The target was the proteic killer suppression protein of Pseudoxanthomonas winnipegensis.

Target sequence: MHITFADAQVRDLCEKSRAAKRHLGDDAAAILHSRLSDLSVAEGIEELPFVISMSGPEKGTIALQDGWLIECTFSSGEPGKPVKGVKIDRIRLHE

Starting antibody Fv, numbered sequentially along each of its chains, VH and VL: VH: QVQLVQSGAEVVKPGASVKVSCKASGYDINLRLIHWVRQAPGQGLEWIGSIVRSYRKINYAQKFQGRATLTVDTSISTAYMELSRLRSDDTAVYYCTRLLFIDWILEMVWGKGTTVTVSS VL: DIVMTQTPLSLSVTPGQPASISCKSSQSFLHSGDDAYFSWYLQKPGQSPQSLIYKISTRESGVPDRFSGSGSGTDFTLKISRVEAEDVGVYYCGQRQGYTLTFGSGTKVEIK

A model of the two together, with the target as the first chain:
Amino acid sequence: MHITFADAQVRDLCEKSRAAKRHLGDDAAAILHSRLSDLSVAEGIEELPFVISMSGPEKGTIALQDGWLIECTFSSGEPGKPVKGVKIDRIRLHE
Amino acid sequence: QVQLVQSGAEVVKPGASVKVSCKASGYDINLRLIHWVRQAPGQGLEWIGSIVRSYRKINYAQKFQGRATLTVDTSISTAYMELSRLRSDDTAVYYCTRLLFIDWILEMVWGKGTTVTVSS
Amino acid sequence: DIVMTQTPLSLSVTPGQPASISCKSSQSFLHSGDDAYFSWYLQKPGQSPQSLIYKISTRESGVPDRFSGSGSGTDFTLKISRVEAEDVGVYYCGQRQGYTLTFGSGTKVEIK
């Protein structure tokens, strides 16, 4: 699916390994980039090897490590059709 | 309504191979992730493997590695499980099952099963 | 390898009485909430398995509210508040981790 970002700060964490490691730590940064790689390849949420906690029709959270999580918004939830994209809204601590 | 339509019952000899089919029908015919599960008479559920379309990934339980082959023909929305070098303890009902994503809910859909009898 | 152990293996219940089924996983779930893919299945006599509960406690569409799931870590429970005749069958717990599936040994539920 196509990945977009809510702002430049979120984009930097997702695209720049050094920024992600500095902000999240090595383990959570590695999982972040693994989740993004899986999202980019998948054509449907059912293909993902990880859990998505849905908090509304389009909104989900994806757990990382060390209490970090991804908040995201999916586009096109029509039955039988591919998910068109996902917007990474925020990367935050669970607390 | 989404269904998985499996091929008919088979009786095969020890040492032969069997190929079970699983066809998607209904409003979502995309076989993005398929699991195969079997159940021997009077026994529980045993996972055989899974095939993931977009990742081009096939996963096997260790017990079936080298004997099971999973494929998907997307042109006819059909998944296949082939099991080779059959033994009498391979006698079972073989199920295909998939995840279906409807209204932001993951739901598991099961085929009706295919009985494979290995008889000498 | 994950092993899932169900107790009891069989359960004979008077109609209208509660039932409880335990499932224990040989490995704890990851800290990141992988337990969301813990599920319960019912196989009625002569039928294929059907999903009852996914993500530990979320009932599938059309599943009565007398079914409830709970648990965390390695210990999970399915409860039926009042068993009815249509609830007869074999109950399985199951776990998805990545692209693999693991099933419990099964619990047969019968009516006295």
């Amino acid at each position: 699916m196509h990945i977009t970002f809510a702002d430049a700060q979120v984009r930097d964490l997702c695209e720049k390994s050094r920024a992600a490691k500095r902000h999240l730590g090595d383990d959570a940064a590695a999982i972040l980039h693994s989740r993004l790689s899986d999202l980019s390849v998948a054509e449907g949420i059912e293909e993902l090897p990880f859990v998505i906690s849905m908090s509304g029709p389009e909104k989900g959270t994806i757990a990382l490590q060390d209490g970090w999580l991804i908040e995201c918004t999916f586009s096109s939830g029509e039955p039988g059709k591919p998910v068109k994209g996902v917007k990474i809204d925020r990367i935050r601590l669970h607390e | 309504q989404v269904q998985l339509v499996q091929s008919g019952a088979e009786v095969v000899k020890p040492g032969a191979s069997v190929k079970v089919s699983c066809k998607a029908s209904g409003y979502d015919i995309n076989l993005r992730l398929i699991h195969w599960v079997r159940q021997a008479p009077g026994q529980g559920l045993e996972w055989i493997g899974s095939i993931v379309r977009s990742y081009r990934k096939i996963n096997y339980a260790q017990k079936f590695q080298g004997r099971a082959t999973l494929t998907v023909d997307t042109s006819i929305s059909t998944a296949y499980m082939e099991l080779s070098r059959l033994r009498s303890d391979d006698t079972a009902v073989y199920y295909c099952t998939r995840l279906l994503f409807i209204d932001w809910i993951l739901e598991m859909v099961w085929g009706k099963g295919t009985t494979v009898t290995v008889s000498s | 390898d994950i092993v899932m152990t169900q107790t009891p293996l069989s359960l004979s219940v008077t109609p209208g009485q509660p039932a409880s089924i335990s499932c224990k996983s040989s490995q704890s779930f990851l800290h990141s909430g992988d337990d969301a893919y813990f599920s319960w299945y019912l196989q009625k006599p002569g039928q294929s398995p059907q999903s009852l509960i996914y993500k530990i406690s979320t009932r599938e569409s059309g599943v009565p509210d007398r079914f409830s799931g709970s648990g965390s870590g390695t210990d999970f429970t399915l409860k039926i508040s009042r068993v009815e005749a249509e609830d007869v069958g074999v109950y399985y717990c199951g776990q998805r981790q990545g692209y693999t599936l693991t099933f419990g040994s099964g619990t047969k539920v019968e009516i006295k």

Every structure and outcome described here was a computational prediction, and none was measured in the laboratory.

The first mutant carried VH R53N, replacing a CDR-H2 arginine that formed a salt bridge with target E43. It was predicted to diminish binding greatly, and the starting Fv remained the working design. No reliable binding pose emerged. Asparagine is shorter and uncharged, so weaker attraction to this acidic stretch of the target was a plausible cause.

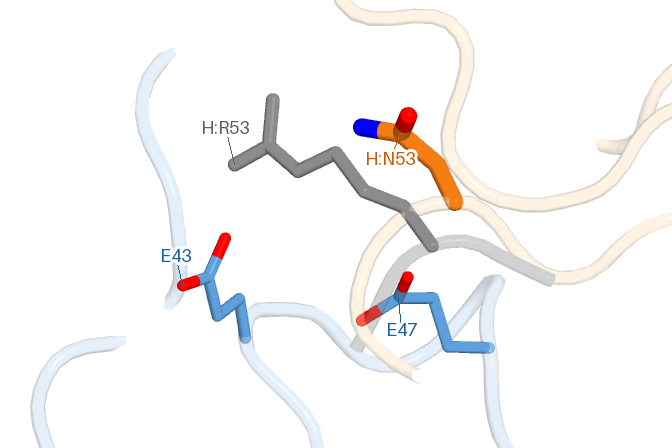
VH R53N near target E43 and E47, with the old side chain in gray, the new one in orange and target residues in blue. Here and below, any dashes link polar atoms that lie close in one sampled model; the text follows the consensus of the predictions, so the two can differ.

In CDR-H1, VH R32K replaced an arginine that lay against target E43, E46 and E47 and formed a salt bridge with E46. The replacement was predicted to be harmless but offered no advantage and was not kept. Lysine preserved the salt bridge and the E47 contact while losing E43, and VH F101 gained packing and a backbone hydrogen bond with E46. The retained positive charge probably explained the tolerance.

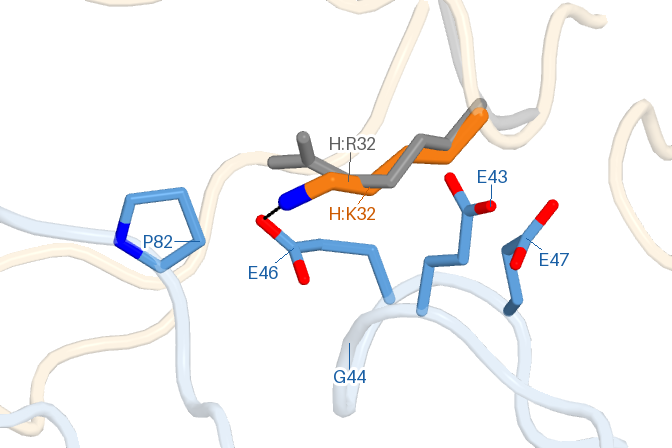
VH R32K beside target E43, E46 and E47.

The next mutant combined VH Y55F + VL S32D. The CDR-H2 tyrosine rested on target D38, V41, A42 and E47 and hydrogen-bonded to the D38 backbone, while the CDR-L1 serine only grazed target L64. The calculation favored this mutant, which became the working design. Phenylalanine kept the packing without the hydrogen bond, suggesting that the hydroxyl was dispensable, and the aspartate made no persistent contact. Elsewhere, VH I102 met target K81 and VL R96 bonded to the target E46 backbone. VH Y27 left target G80, and VH D28 no longer lay near the like charge of E46. These shifts may have contributed, but neither replacement could be credited alone.

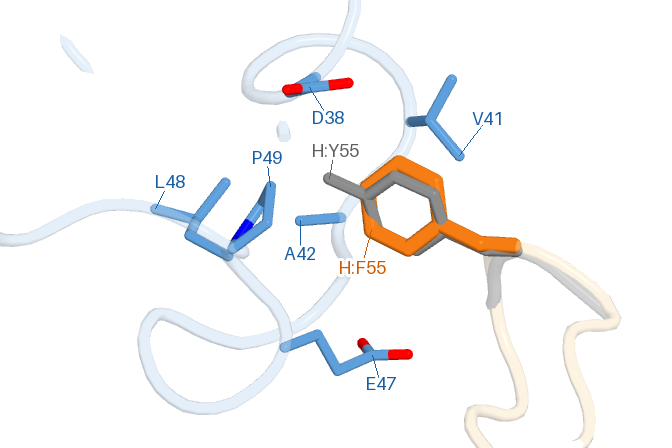
VH Y55F with target D38, V41, A42 and E47.

VH R53N + S54M altered adjacent CDR-H2 residues. The arginine now only brushed target E47, whereas the serine touched target V41 and held E47 through backbone and side-chain hydrogen bonds. The pair was predicted to be very harmful, and the Fv could not be placed with confidence. Methionine lacks the serine hydroxyl and needs more room, although the earlier result for R53N suggested that it alone might have sufficed.

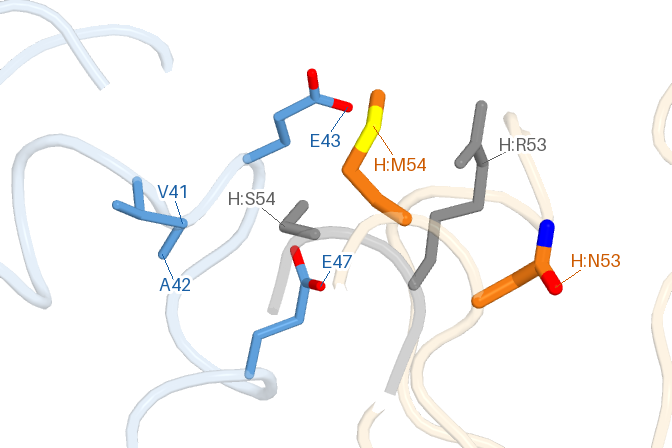
VH R53N + S54M overlaid on the earlier pose, near target V41, E43 and E47.

In VH R32L + I102V, the arginine being replaced paired with target E46 and touched E43, E47 and P82, and the CDR-H3 isoleucine lay against target G80, K81 and P82. This mutant was strongly disfavored by the calculation and yielded no dependable pose. Leucine cannot form a salt bridge, a likely liability among glutamates, but the effect of the shorter valine was not separated.

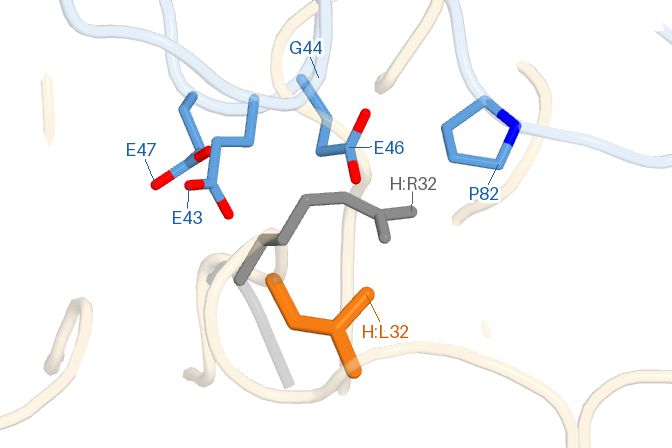
VH R32L overlaid on the earlier pose, near target E43, E46, E47 and P82.

VH V52S + S54Y replaced a CDR-H2 valine that packed against target E47 and the serine that hydrogen-bonded to the same glutamate. Together they were predicted to destabilize the complex severely. The resulting pose was too uncertain to interpret, but lost nonpolar packing and crowding by the tyrosine ring were both possible causes.

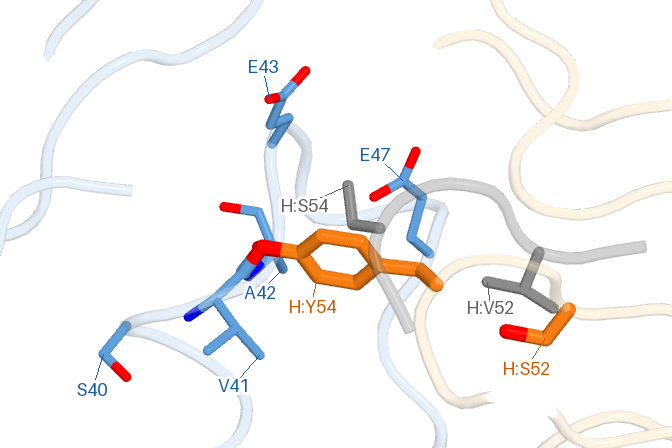
VH V52S + S54Y near target V41, A42, E43 and E47.

VH S54G removed the serine side chain that touched target V41 and bonded to E47. This was predicted to be harmful, though less so than the double replacements involving this position. Glycine retained the backbone hydrogen bond to E47 but lost the side-chain bond and the V41 contact. The serine therefore seemed to contribute through its hydroxyl as well as its small size.

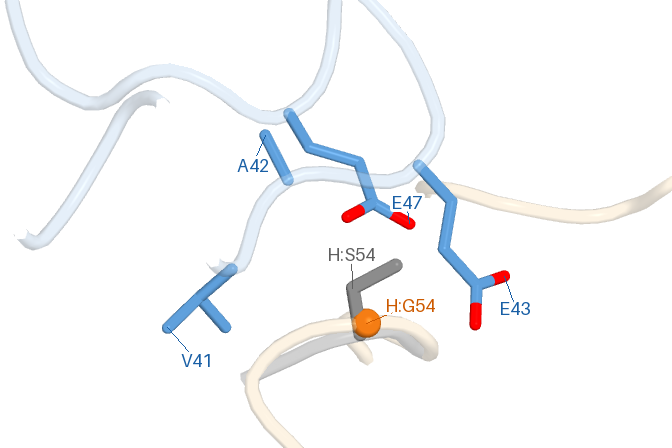
VH S54G beside target V41, A42, E43 and E47.

VH R32G + VL Y99W changed both the arginine paired with target E46 and a CDR-L3 tyrosine that rested on target P49 and hydrogen-bonded to the E47 backbone. The combination was predicted to diminish binding sharply, and no credible pose was found. Glycine offers neither the charge nor the packing of arginine, but this mutant alone could not show which replacement was responsible.

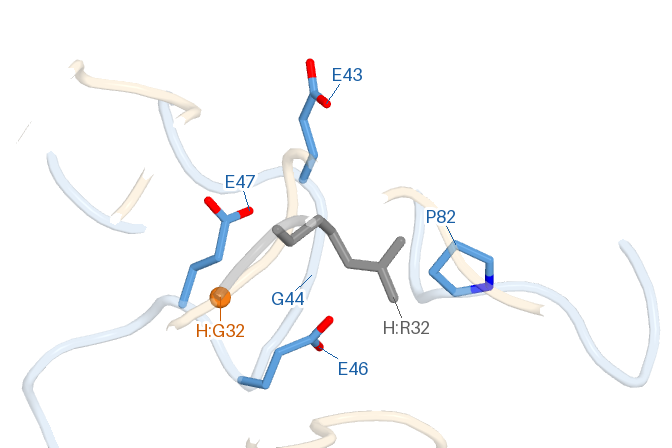
VH R32G overlaid on the earlier pose, near target E43, E46, E47 and P82.

The mutant VH L33P + F101D replaced a CDR-H1 leucine at the edge of target E46 and a CDR-H3 phenylalanine seated against target I45, M54 and V83. The calculation strongly disfavored it and left its position unresolved. Burying a carboxylate against those nonpolar residues would probably be costly, and proline may also have distorted CDR-H1.

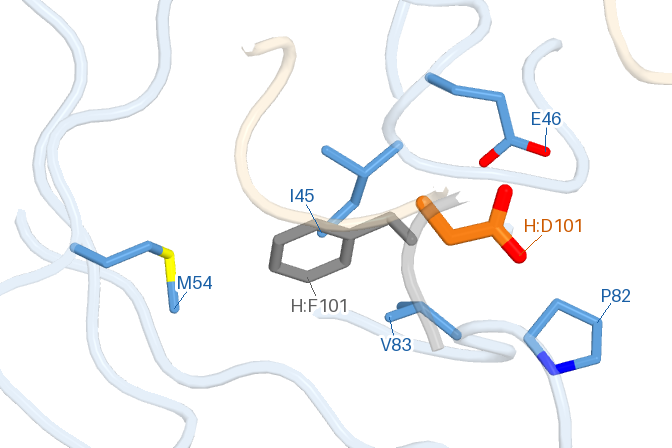
VH F101D overlaid on the earlier pose, near target I45, M54 and V83.

VH R32Y put an aromatic ring in place of the arginine that spanned target E43, E46, E47 and P82. The replacement was predicted to be highly destabilizing to the complex, and no trustworthy contacts could be assigned. Since lysine had been tolerated and tyrosine was not, the position appeared to need a flexible, positively charged side chain more than bulk.

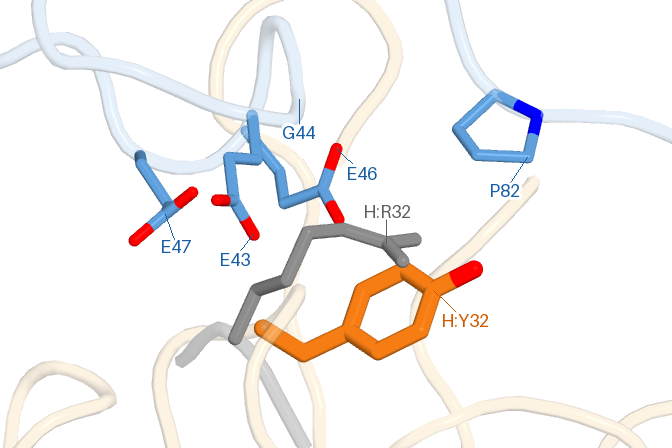
VH R32Y overlaid on the earlier pose, near target E43, E46, E47 and P82.

VL Y99W was then examined alone, at the tyrosine that contacted target P49 and the E47 backbone. It was predicted to boost binding and entered the working design. Tryptophan kept both interactions, and its broader ring may have covered the proline better. VH L99 gained contact with target E46 and VL K55 hydrogen-bonded to target S53, while VH I102 lost target G80 and K81 and VH D103 lost its bond to the G80 backbone. The result pointed to VH R32G as the damaging member of the earlier pair.

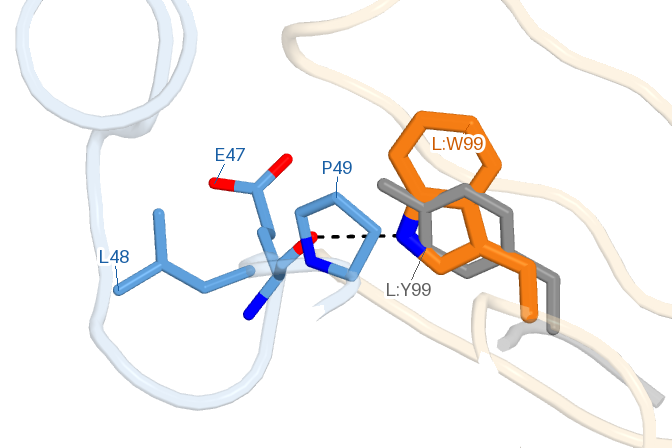
VL Y99W with target E47, L48 and P49.

VH N30S + F101Y replaced a CDR-H1 asparagine that had no stable contact and the CDR-H3 phenylalanine, which at this stage lay against target I45. The pair was predicted to be helpful, and both replacements were carried forward. The serine lightly touched target E46 and G80, the tyrosine packed against I45 and M54, and VH W104 exchanged contact with target E58 for G56. Retaining a ring on this nonpolar patch seemed suitable, although the gain could not be assigned to either replacement.

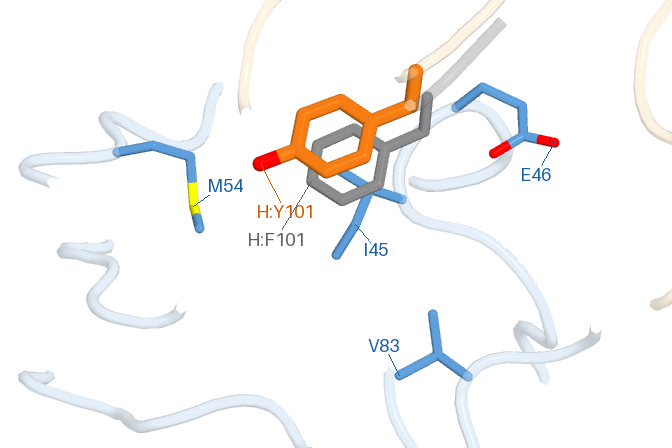
VH F101Y beside target I45, E46, M54 and V83.

VH R32D + R53H altered two arginines. VH R32 retained its glutamate contacts and now also bonded to the backbone of target G80 and K81, while VH R53 only skimmed target E47. A large loss of binding was predicted, with no well-defined pose. Aspartate probably turned attraction to target E46 into repulsion, and the mostly neutral histidine would have reduced the positive charge further.

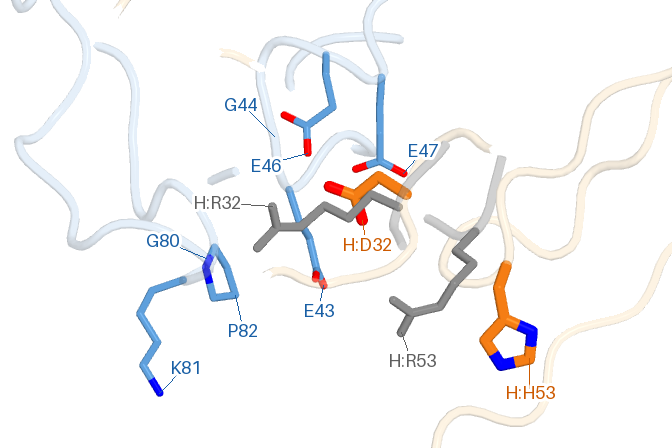
VH R32D + R53H overlaid on the earlier pose, near target E43, E46, E47, G80 and K81.

In CDR-H3, VH W104Y replaced a tryptophan lying across target M54, G56 and P57. The calculation was indifferent to the change, and the working design kept tryptophan. Tyrosine still covered G56 and P57 but no longer reached M54, suggesting that a smaller ring supplied most of the useful packing.

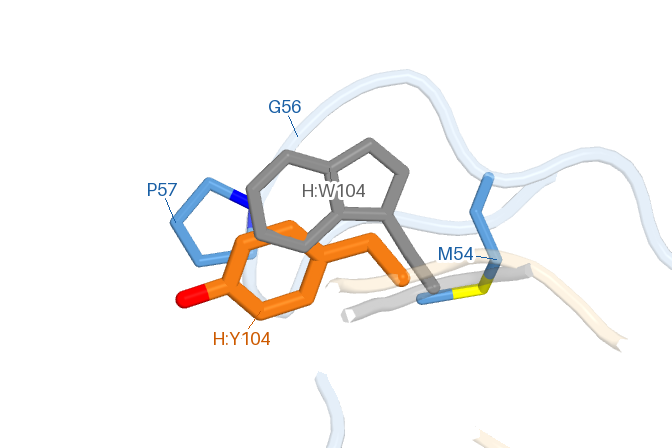
VH W104Y with target M54, G56 and P57.

The same tryptophan was replaced in VH W104Y + VL H31S, together with a CDR-L1 histidine that had no lasting target contact. This mutant was also predicted to be neutral and was not adopted. Tyrosine again touched target G56 and P57, and the serine found no steady partner, consistent with a minor role for VL position 31.

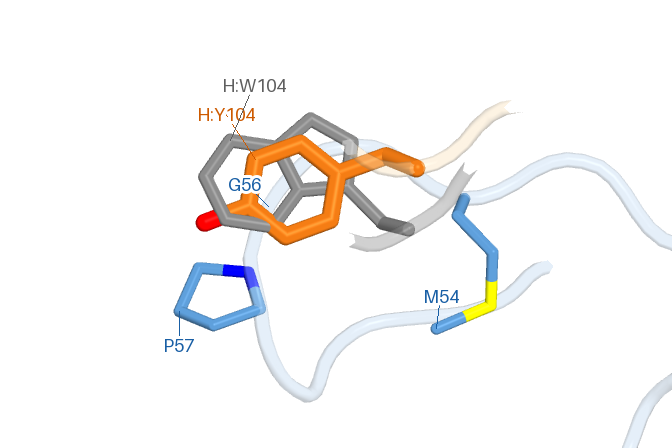
VH W104Y in the double mutant, near target M54, G56 and P57.

VH V52H exchanged the valine against target E47 for a larger, polar ring. It was predicted to destabilize the complex markedly. Histidine formed a hydrogen bond to the E47 backbone, but VL W99 lost its own bond there, and VL Y37 lost one to the backbone of target I52. The added bulk may have shifted VL on the target, costing more than the new bond returned.

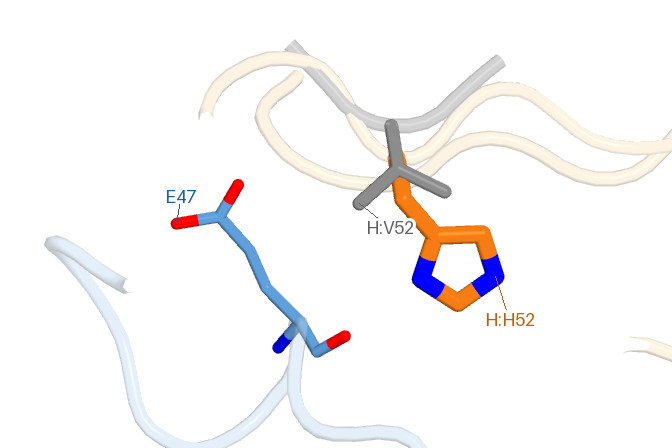
VH V52H beside target E47.

VH F55R + VL D34G replaced the phenylalanine resting on target D38, V41, A42 and E47, along with a CDR-L1 aspartate that made no consistent contact. The mutant was heavily disfavored by the calculation. Arginine formed a salt bridge with D38 and still touched V41, but lost A42 and E47. The packing of VH V52 and the backbone bond of VH S54 with E47 also disappeared, and VH D28 again approached target E46. The new charge pair apparently could not offset the looser hold on E47, although an effect of the glycine was not excluded.

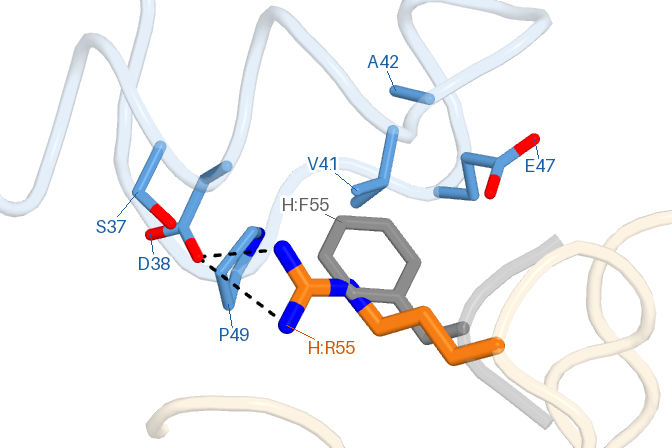
VH F55R with target D38, V41, A42 and E47.

The best design overall carried VH N30S + Y55F + F101Y and VL S32D + Y99W. Its interface was modelled with confidence, and it was predicted to bind far better than the starting Fv.

Final sequence: VH: QVQLVQSGAEVVKPGASVKVSCKASGYDISLRLIHWVRQAPGQGLEWIGSIVRSFRKINYAQKFQGRATLTVDTSISTAYMELSRLRSDDTAVYYCTRLLYIDWILEMVWGKGTTVTVSS VL: DIVMTQTPLSLSVTPGQPASISCKSSQSFLHDGDDAYFSWYLQKPGQSPQSLIYKISTRESGVPDRFSGSGSGTDFTLKISRVEAEDVGVYYCGQRQGWTLTFGSGTKVEIK

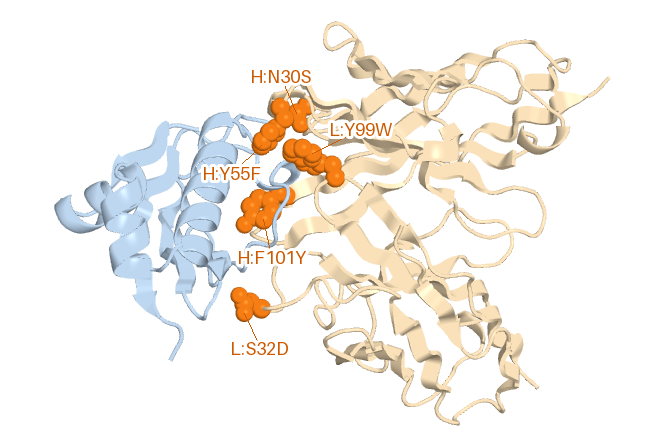
The final complex, with the target in pale blue, the binder in pale orange and side chains that differ from the start as orange spheres.

Taken together, the predictions favored a binder organized around target E43, E46 and E47. VH position 32 called for a long, positive side chain, arginine or lysine, to pair with E46. Target E47 was best held by a compact valine at VH 52 and a small, hydrogen-bonding serine at VH 54. Arginine was also preferred to asparagine at VH 53 in the starting Fv, although its slight contact in later designs left its role uncertain.

Around this center, the calculation favored aromatic rings: phenylalanine at VH 55 against target V41 and A42, tyrosine at VH 101 against target I45 and M54, tryptophan or tyrosine at VH 104 over target G56 and P57, and tryptophan at VL 99 on target P49. It disfavored mutants that removed or reversed the charge at VH 32, enlarged VH 52 or VH 54, deleted the VH 54 side chain, or placed charged residues at VH 55 or VH 101, though several of these changes were seen only in pairs. A new hydrogen bond or salt bridge was not predicted to help when it came at the expense of the existing contacts around target E47.